The surface this nanobody covers is a patch of strands, bordered by loops and helical segments, on a DUF3850 domain-containing protein from Lactococcus lactis. It mixes aromatic and aliphatic side chains with charged ones.

Target sequence: MKVHERTADVRVFEDVESGVMPFKACFNDCNYEVGDIIELKAYKADCYVRKDLNAYIGEVNPLNGGWLYCKKSKAETVRLKILKVIHYGKEQGAEDYVILEFEVLDK

Starting nanobody: EVQLVESGGGLVQPGGSLTLSCAASGFTFSIVLTAWYRQAPGKKRELVAFIFPNGYTYYMDSVKGRFTISRDNAKNSVYLQMNSLRAEDTAVYYCAAEDRVTKRFSWGQGTLVTVSS

In silico complex, binder last:
């Protein structure tokens, strides 16, 4: 079982976290396997972010949509278990691309 | 900063055609996998098509022969030509990209396509 660390902008992060997006197409240059874990961290404007869980009243910045810039160790994170790996492109001698199907693991 | 901006959505009759466009920025162009996803109301988001940096394409079964994905490398743009549209194609369509180096995955804001008589 391998752990793959990835980042997603907050829009994608929210869609993945909620289960709205249970799969994605991606490059297969990390040898994804069924049972591997994706550790997905939230990103906004090229910075790690975390959810503003009522850190203080009246100081949530509406332009940031309830996200606070932070260091990587504090970044909002969701873990995904890979359920399926579907390969494309390899029979043409092209780069190996995959569709990953995954489920959100409970925190 | 990565940006993806979709356009070209609208109302169209069944059997009609529509071209979606996506302008991408903040990527190193030659290493970006691009795709179109869609989400109908109350449904999960699904992969519609993707195109490799070298131009190789994939389509979901229900759109094969009707939809064509393409990319214009000089304009950092991706297109989805949709023909023979059906009511079931009604959805918000999202342009997506993965940077091969950073592995960052991004969506645009989406563009609504409504197929209705």
């Amino acid at each position: 079982m391998k752990v793959h660390e990835r980042t997603a902008d907050v829009r994608v992060f929210e869609d993945v976290e909620s289960g709205v997006m249970p799969f994605k197409a991606c490059f297969n240059d990390c040898n994804y396997e069924v049972g591997d874990i994706i550790e997905l961290k939230a990103y906004k404007a090229d910075c790690y972010v975390r959810k503003d869980l009522n850190a203080y009243i009246g100081e949530v910045n509406p332009l940031n949509g309830g996200w606070l810039y932070c260091k990587k160790s504090k970044a909002e994170t969701v873990r995904l278990k890979i359920l399926k790996v579907i390969h494309y492109g390899k029979e043409q001698g092209a780069e190996d691309y995959v569709i990953l199907e995954f489920e959100v693991l409970d925190k | 900063e990565v940006q993806l901006v979709e356009s070209g959505g609208g109302l169209v009759q069944p059997g009609g055609s529509l071209t979606l466009s996506c302008a991408a920025s903040g990527f190193t162009f030659s290493i970006v996998l691009t795709a179109w996803y869609r989400q109908a109301p109350g449904k999960k988001r699904e992969l519609v098509a993707f195109i490799f940096p070298n131009g190789y394409t994939y389509y979901m079964d229900s759109v094969k022969g009707r939809f064509t994905i393409s990319r214009d490398n000089a304009k950092n743009s991706v297109y989805l030509q949709m023909n023979s549209l059906r009511a079931e194609d009604t959805a918000v369509y999202y342009c997506a990209a993965e940077d091969r180096v950073t592995k960052r995955f991004s969506w645009g804001q989406g563009t609504l396509v409504t197929v209705s008589s």

All structures and outcomes here are computed predictions, and none is measured. Numbering runs sequentially along each chain, following no antibody scheme. Each mutant is built on and compared with the reference, the best design so far.

## Tyr58Asp and Arg100Lys

Q: What happens to binding with Tyr58Asp in CDR2 and Arg100Lys in CDR3?

A: It likely stays put, and the starting design remains the reference. Tyr58 lies against target Tyr88 and Ile99, whereas aspartate only grazes Tyr88. Lysine preserves the contact with target Phe27 and the salt bridge to Glu95, but not the one to Asp29. The contacts do not explain why these losses cost so little.

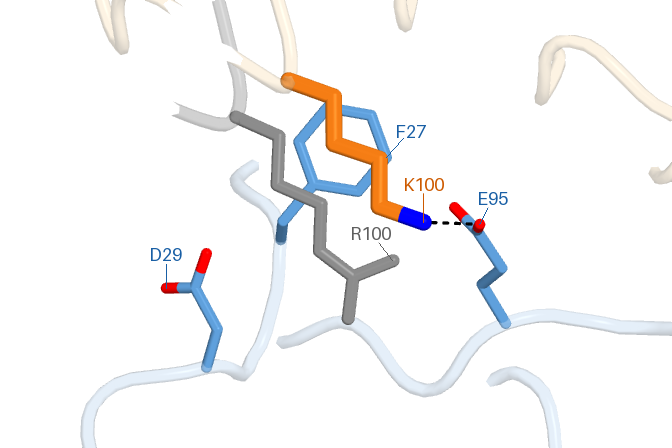
Arg100Lys beside target Phe27, Asp29 and Glu95, with the old side chain gray, the new one orange and target residues blue. Here and below, any dashes link polar atoms that lie close in one sampled model; some don't hold up in repeat predictions, and the text doesn't count them.

## Pro53Ser and Phe105Trp

Q: Does binding get worse or better with Pro53Ser in CDR2 and Phe105Trp in CDR3?

A: Far better, most likely, and this mutant becomes the reference. Position 53 trades contact with target Phe27 for hydrogen bonds to Asp96. Phe105 touches target Val12, Met21 and Lys24. The larger tryptophan leaves Met21 but also reaches Arg6, Ala8, Cys26, Ile38, Leu40 and Phe102, while its backbone pairs with target Thr7 and Asp9. Filling this largely nonpolar pocket plausibly helps, though neither mutation is tested alone.

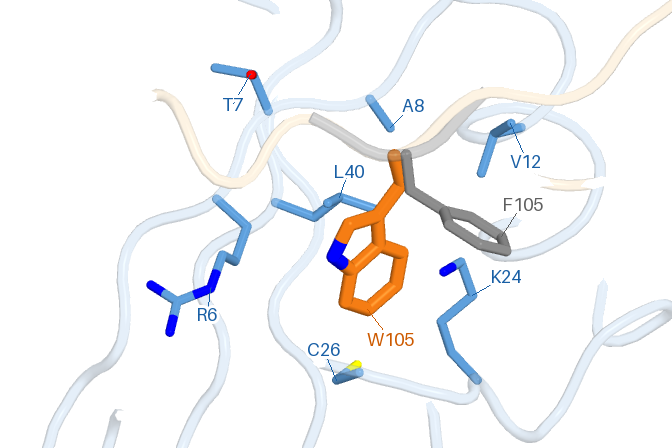
Phe105Trp among target Arg6, Ala8, Val12, Lys24 and Leu40.

## Arg100Tyr and Arg104Ser

Q: Arg100Tyr with Arg104Ser, both in CDR3: good idea or bad idea?

A: Bad idea; predicted binding drops sharply. Tyr100 still touches target Phe27 and meets Asp29, but brings no positive charge. Ser104 hydrogen-bonds to target Thr7, giving up arginine's contacts with Ala8 and Tyr43 and its salt bridge to Asp46. Removing positive charges near acidic residues may be the cost.

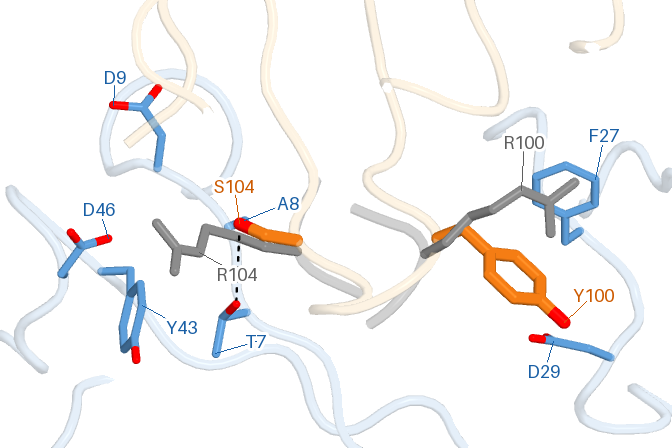
Arg100Tyr and Arg104Ser with target Thr7, Phe27, Asp29, Tyr43 and Asp46.

## Phe52Met and Lys103Asn

Q: What do Phe52Met in CDR2 and Lys103Asn in CDR3 do to binding?

A: It likely falls a long way. In the reference, Phe52 rests against target Tyr88, Ala94 and Asp96, while Lys103 lies along target Arg6 and pairs with Asp29. Neutral asparagine cannot form that salt bridge, but the mutant has no reliable placement, so the cause is uncertain.

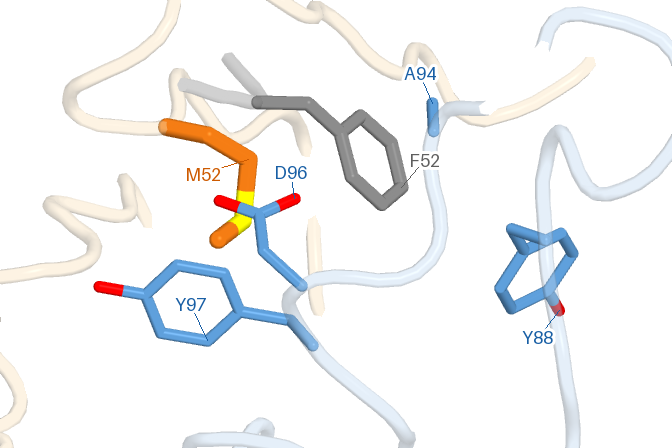
Phe52Met near target Tyr88, Ala94, Asp96 and Tyr97.

## Phe52Tyr and Glu98Phe

Q: Is binding worse or better with Phe52Tyr and, in CDR3, Glu98Phe?

A: Much worse, most likely. Glu98 sits against target Cys26 and Phe27 and hydrogen-bonds to the Phe27 backbone, which a phenyl ring cannot do. Tyrosine adds only a hydroxyl at 52, yet without a trustworthy model of the complex either mutation could be responsible.

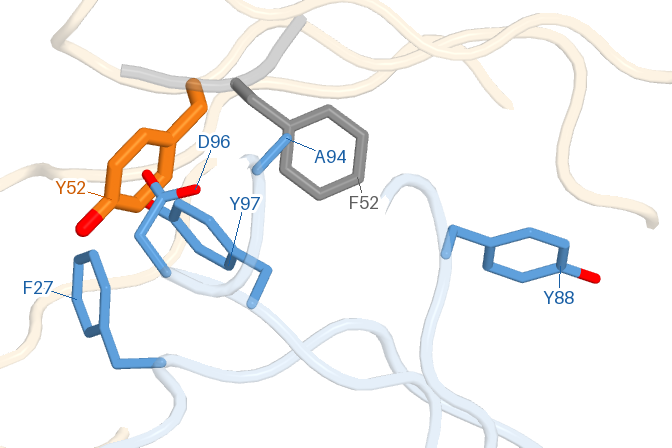
Phe52Tyr near target Phe27, Tyr88, Asp96 and Tyr97.

## Ser106Gly

Q: Is Ser106Gly in CDR3 a good idea or a bad one?

A: A bad one; binding is expected to drop. Serine hydrogen-bonds to target Asp9, whereas glycine only brushes Asp9 and Val12. The missing hydroxyl, and perhaps a floppier loop, seem to outweigh a salt bridge gained between binder Arg100 and target Glu95.

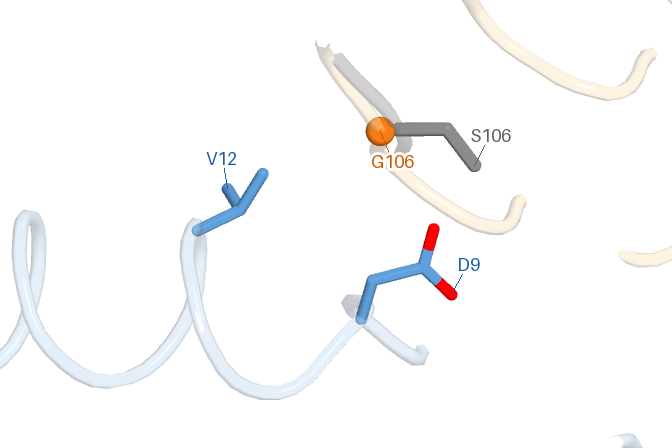
Ser106Gly beside target Asp9 and Val12.

## Phe52Arg and Lys103Tyr

Q: Where does binding go with Phe52Arg and Lys103Tyr?

A: It likely goes down. Arg52 leaves target Tyr88 and Asp96, touching Ala94 and Tyr97 and hydrogen-bonding to the Glu95 backbone. Tyr103 stays against target Arg6 but replaces the Asp29 salt bridge with a hydrogen bond, possibly a poorer match for that carboxylate.

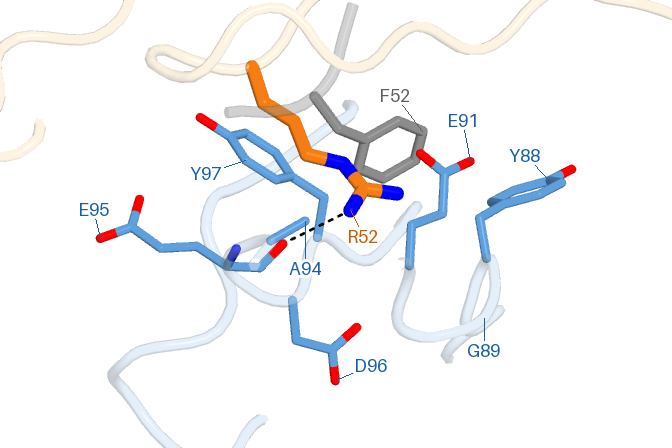
Phe52Arg among target Tyr88, Ala94, Glu95, Asp96 and Tyr97.

## Ser53Lys

Q: Can you tell whether Ser53Lys makes binding worse or better?

A: Most likely neither, so the reference keeps serine. Lysine loses the side-chain hydrogen bond to target Asp96 but leans against that residue and retains the backbone hydrogen bond. The serine hydroxyl appears replaceable.

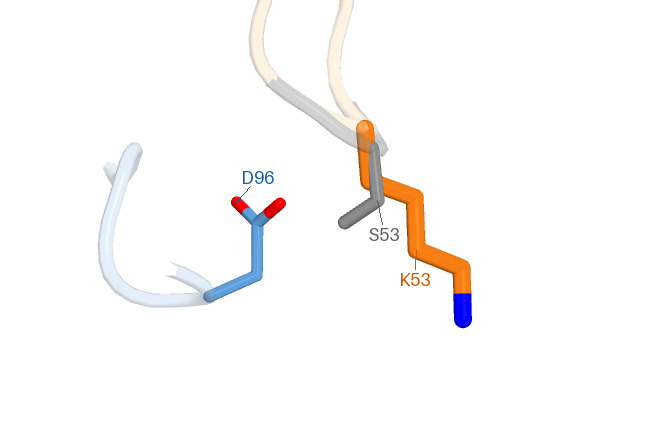
Ser53Lys beside target Asp96.

## Ser53Tyr and Arg100Gly

Q: Ser53Tyr plus Arg100Gly: good or bad for binding?

A: Bad; modelled binding drops steeply. Neither new residue holds a steady contact, so position 53 lets go of target Asp96 and position 100 of target Phe27. Framework Arg45 also loses its backbone hydrogen bond to target Val20, suggesting that the disturbance spreads across the interface.

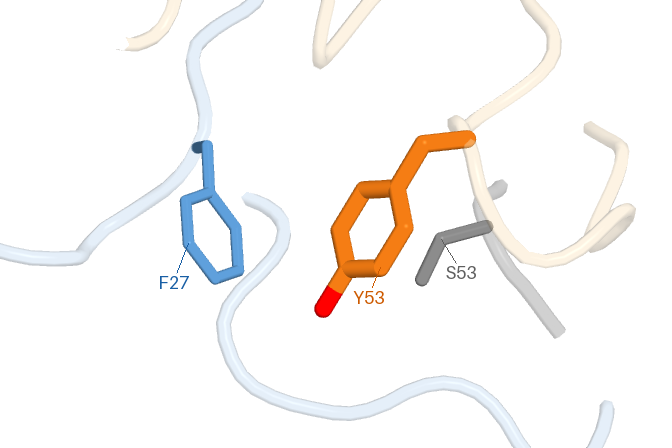
Ser53Tyr with target Phe27.

## Glu98Gly and Arg104Leu

Q: What happens to binding with Glu98Gly and Arg104Leu?

A: It likely plunges, and no dependable bound arrangement emerges. Glycine has no side chain to reach the backbone of target Phe27, and leucine cannot form a salt bridge with target Asp46. Either loss could matter.

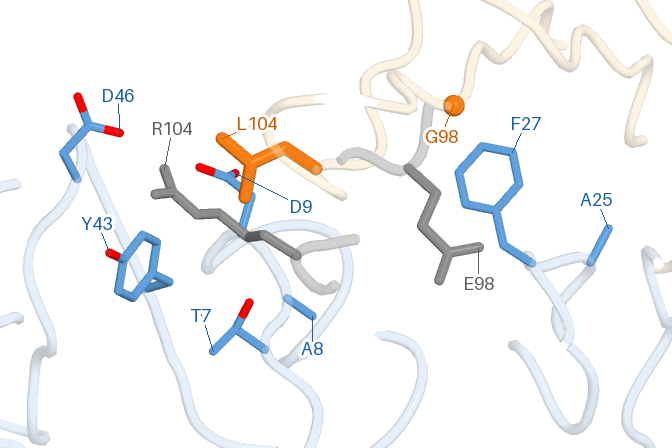
Glu98Gly and Arg104Leu with target Thr7, Phe27, Tyr43 and Asp46.

## Trp105His

Q: Does Trp105His leave binding worse or better?

A: Far worse, most likely. The mutant cannot be placed with confidence, but this single mutation shows how much depends on position 105. Histidine is smaller and more polar, and presumably fills the pocket lined by target Val12, Ile38 and Leu40 poorly.

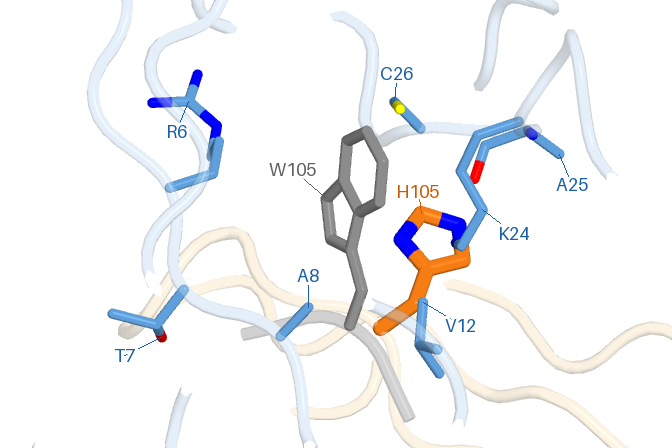
Trp105His among target Arg6, Ala8, Val12, Lys24 and Cys26.

## Arg104His

Q: How about Arg104His: good idea or bad idea?

A: Good idea; predicted affinity rises, and this is the new reference. Histidine gives up the salt bridge to target Asp46 but stays against Thr7, Ala8 and Tyr43. It adds hydrogen bonds to target Asp9 and to both the backbone and side chain of Thr7. A compact polar ring seems to suit this strand better than a long charged chain.

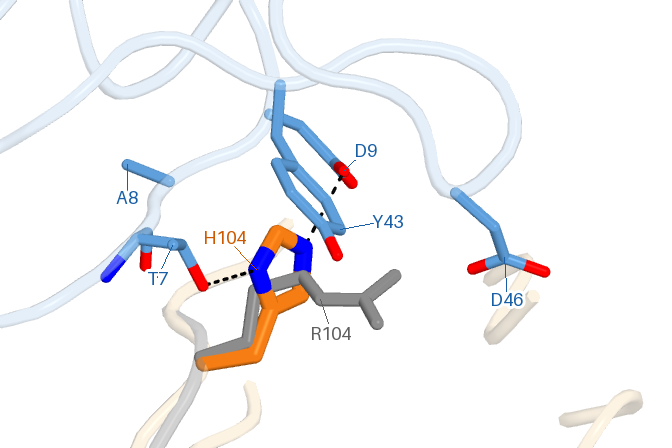
Arg104His beside target Thr7, Ala8, Asp9, Tyr43 and Asp46.

## Lys103Ser and His104Ser

Q: How does binding respond to Lys103Ser with His104Ser?

A: It likely goes down a great deal. Ser103 loses the salt bridge to target Asp29 and scarcely reaches Arg6, while Ser104 holds only target Thr7. Binder Arg100, which also pairs with Asp29 in the current reference, loses that bridge too. The serines are probably too short to anchor this stretch of CDR3.

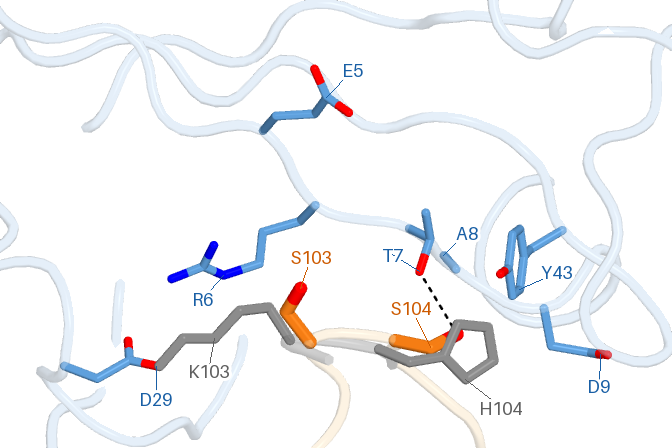
Lys103Ser and His104Ser with target Arg6, Thr7, Asp9, Asp29 and Tyr43.

## Glu98Tyr and Arg100Asp

Q: Worse or better binding with Glu98Tyr and Arg100Asp?

A: Much worse, most likely, with no credible complex to inspect. Aspartate puts a negative charge where Arg100 pairs with target Asp29 and Glu95, so repulsion is plausible. Tyr98 also removes the carboxylate that bonds to the backbone of target Phe27.

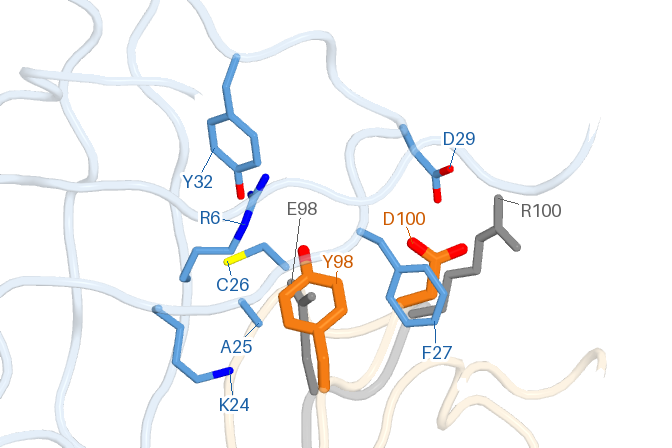
Glu98Tyr and Arg100Asp near target Lys24, Cys26, Phe27 and Asp29.

## Arg100Asp and His104Ser

Q: Arg100Asp together with His104Ser: good idea or bad?

A: Bad idea; computed binding falls heavily. Asp100 loses the salt bridges to target Asp29 and Glu95 and only skims Phe27. Ser104 keeps none of histidine's hydrogen bonds to target Thr7 and Asp9. Mismatched charge and lost reach may both contribute.

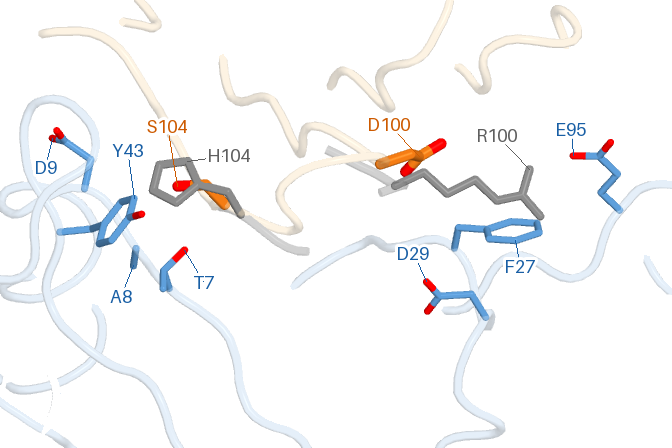
Arg100Asp and His104Ser with target Thr7, Asp9, Phe27, Asp29 and Glu95.

## Phe52Ile and Tyr56Phe

Q: What happens to binding with Phe52Ile and Tyr56Phe, both in CDR2?

A: It likely goes up, and both mutations join the reference. Ile52 keeps contact with target Tyr97 and leaves Gly89, while the ring at 56 moves from target Gln92 to Tyr88. These nonpolar side chains may fit the aromatic patch more snugly, though their contributions cannot be separated.

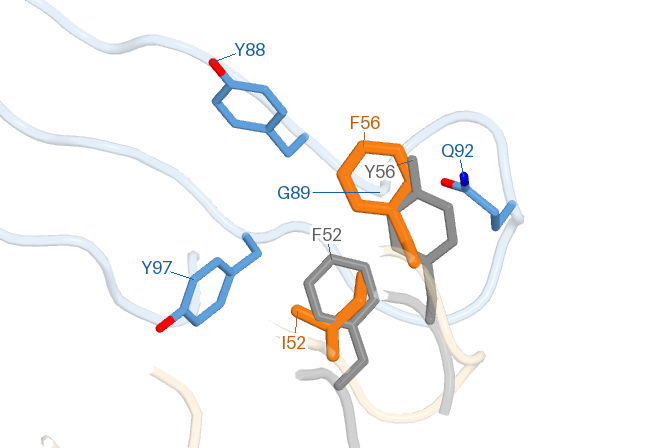
Phe52Ile and Tyr56Phe beside target Tyr88, Gly89, Gln92 and Tyr97.

## Thr34Trp and Lys103Trp

Q: Does binding get worse or better with Thr34Trp in CDR1 and Lys103Trp?

A: Far worse, most likely. Thr34 nestles against target Phe27 and Tyr97, hydrogen-bonding to the latter, and Lys103 pairs with target Asp29. Tryptophans may crowd both sites while removing the charge, but the mutant's placement is too uncertain to tell.

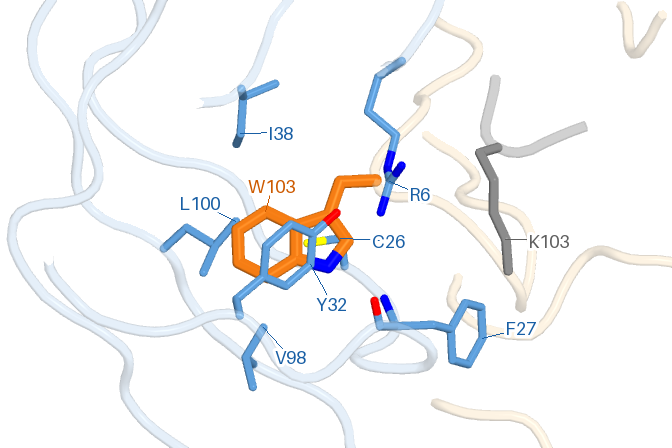
Lys103Trp near target Arg6, Cys26, Phe27 and Tyr32.

## The design and its target

The best design overall carries Phe52Ile, Pro53Ser, Tyr56Phe, Arg104His and Phe105Trp. Its interface is modelled with confidence, and it is predicted to bind far better than the start.

Final sequence: EVQLVESGGGLVQPGGSLTLSCAASGFTFSIVLTAWYRQAPGKKRELVAFIISNGFTYYMDSVKGRFTISRDNAKNSVYLQMNSLRAEDTAVYYCAAEDRVTKHWSWGQGTLVTVSS

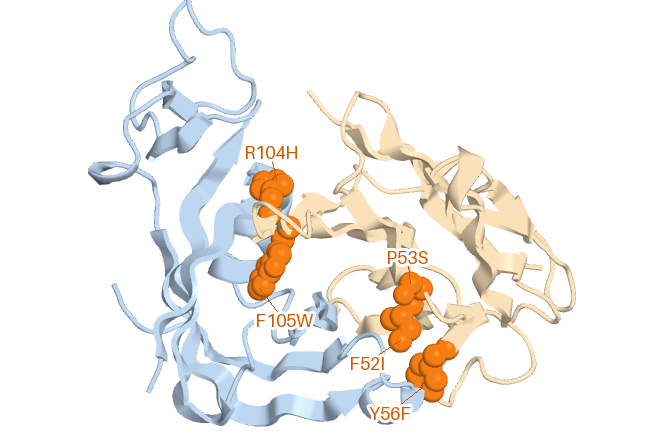
The whole final complex, with the target pale blue, the binder pale orange and side chains that differ from the start as orange spheres.

The predictions favor a binder anchored through CDR3. Single mutations support tryptophan at 105 for the pocket around target Val12, Ile38 and Leu40, histidine at 104 for hydrogen bonds to target Thr7 and Asp9, and serine over glycine at 106. Paired mutations suggest, less firmly, keeping Glu98 for the backbone of target Phe27 and positive side chains at 100 and 103 for the acidic patch of target Asp29 and Glu95.

In CDR2, the predictions favor nonpolar Ile52 and Phe56 against target Tyr97 and Tyr88, while position 53 accepts serine or lysine. Framework Tyr37, Arg45 and Leu47 also meet the target but are never varied. The changes to avoid, as modelled, are a smaller polar ring at 105, glycine at 106, and combinations that strip the charge from 98, 100 or 103, cut 104 back to serine, or put tryptophan at 34.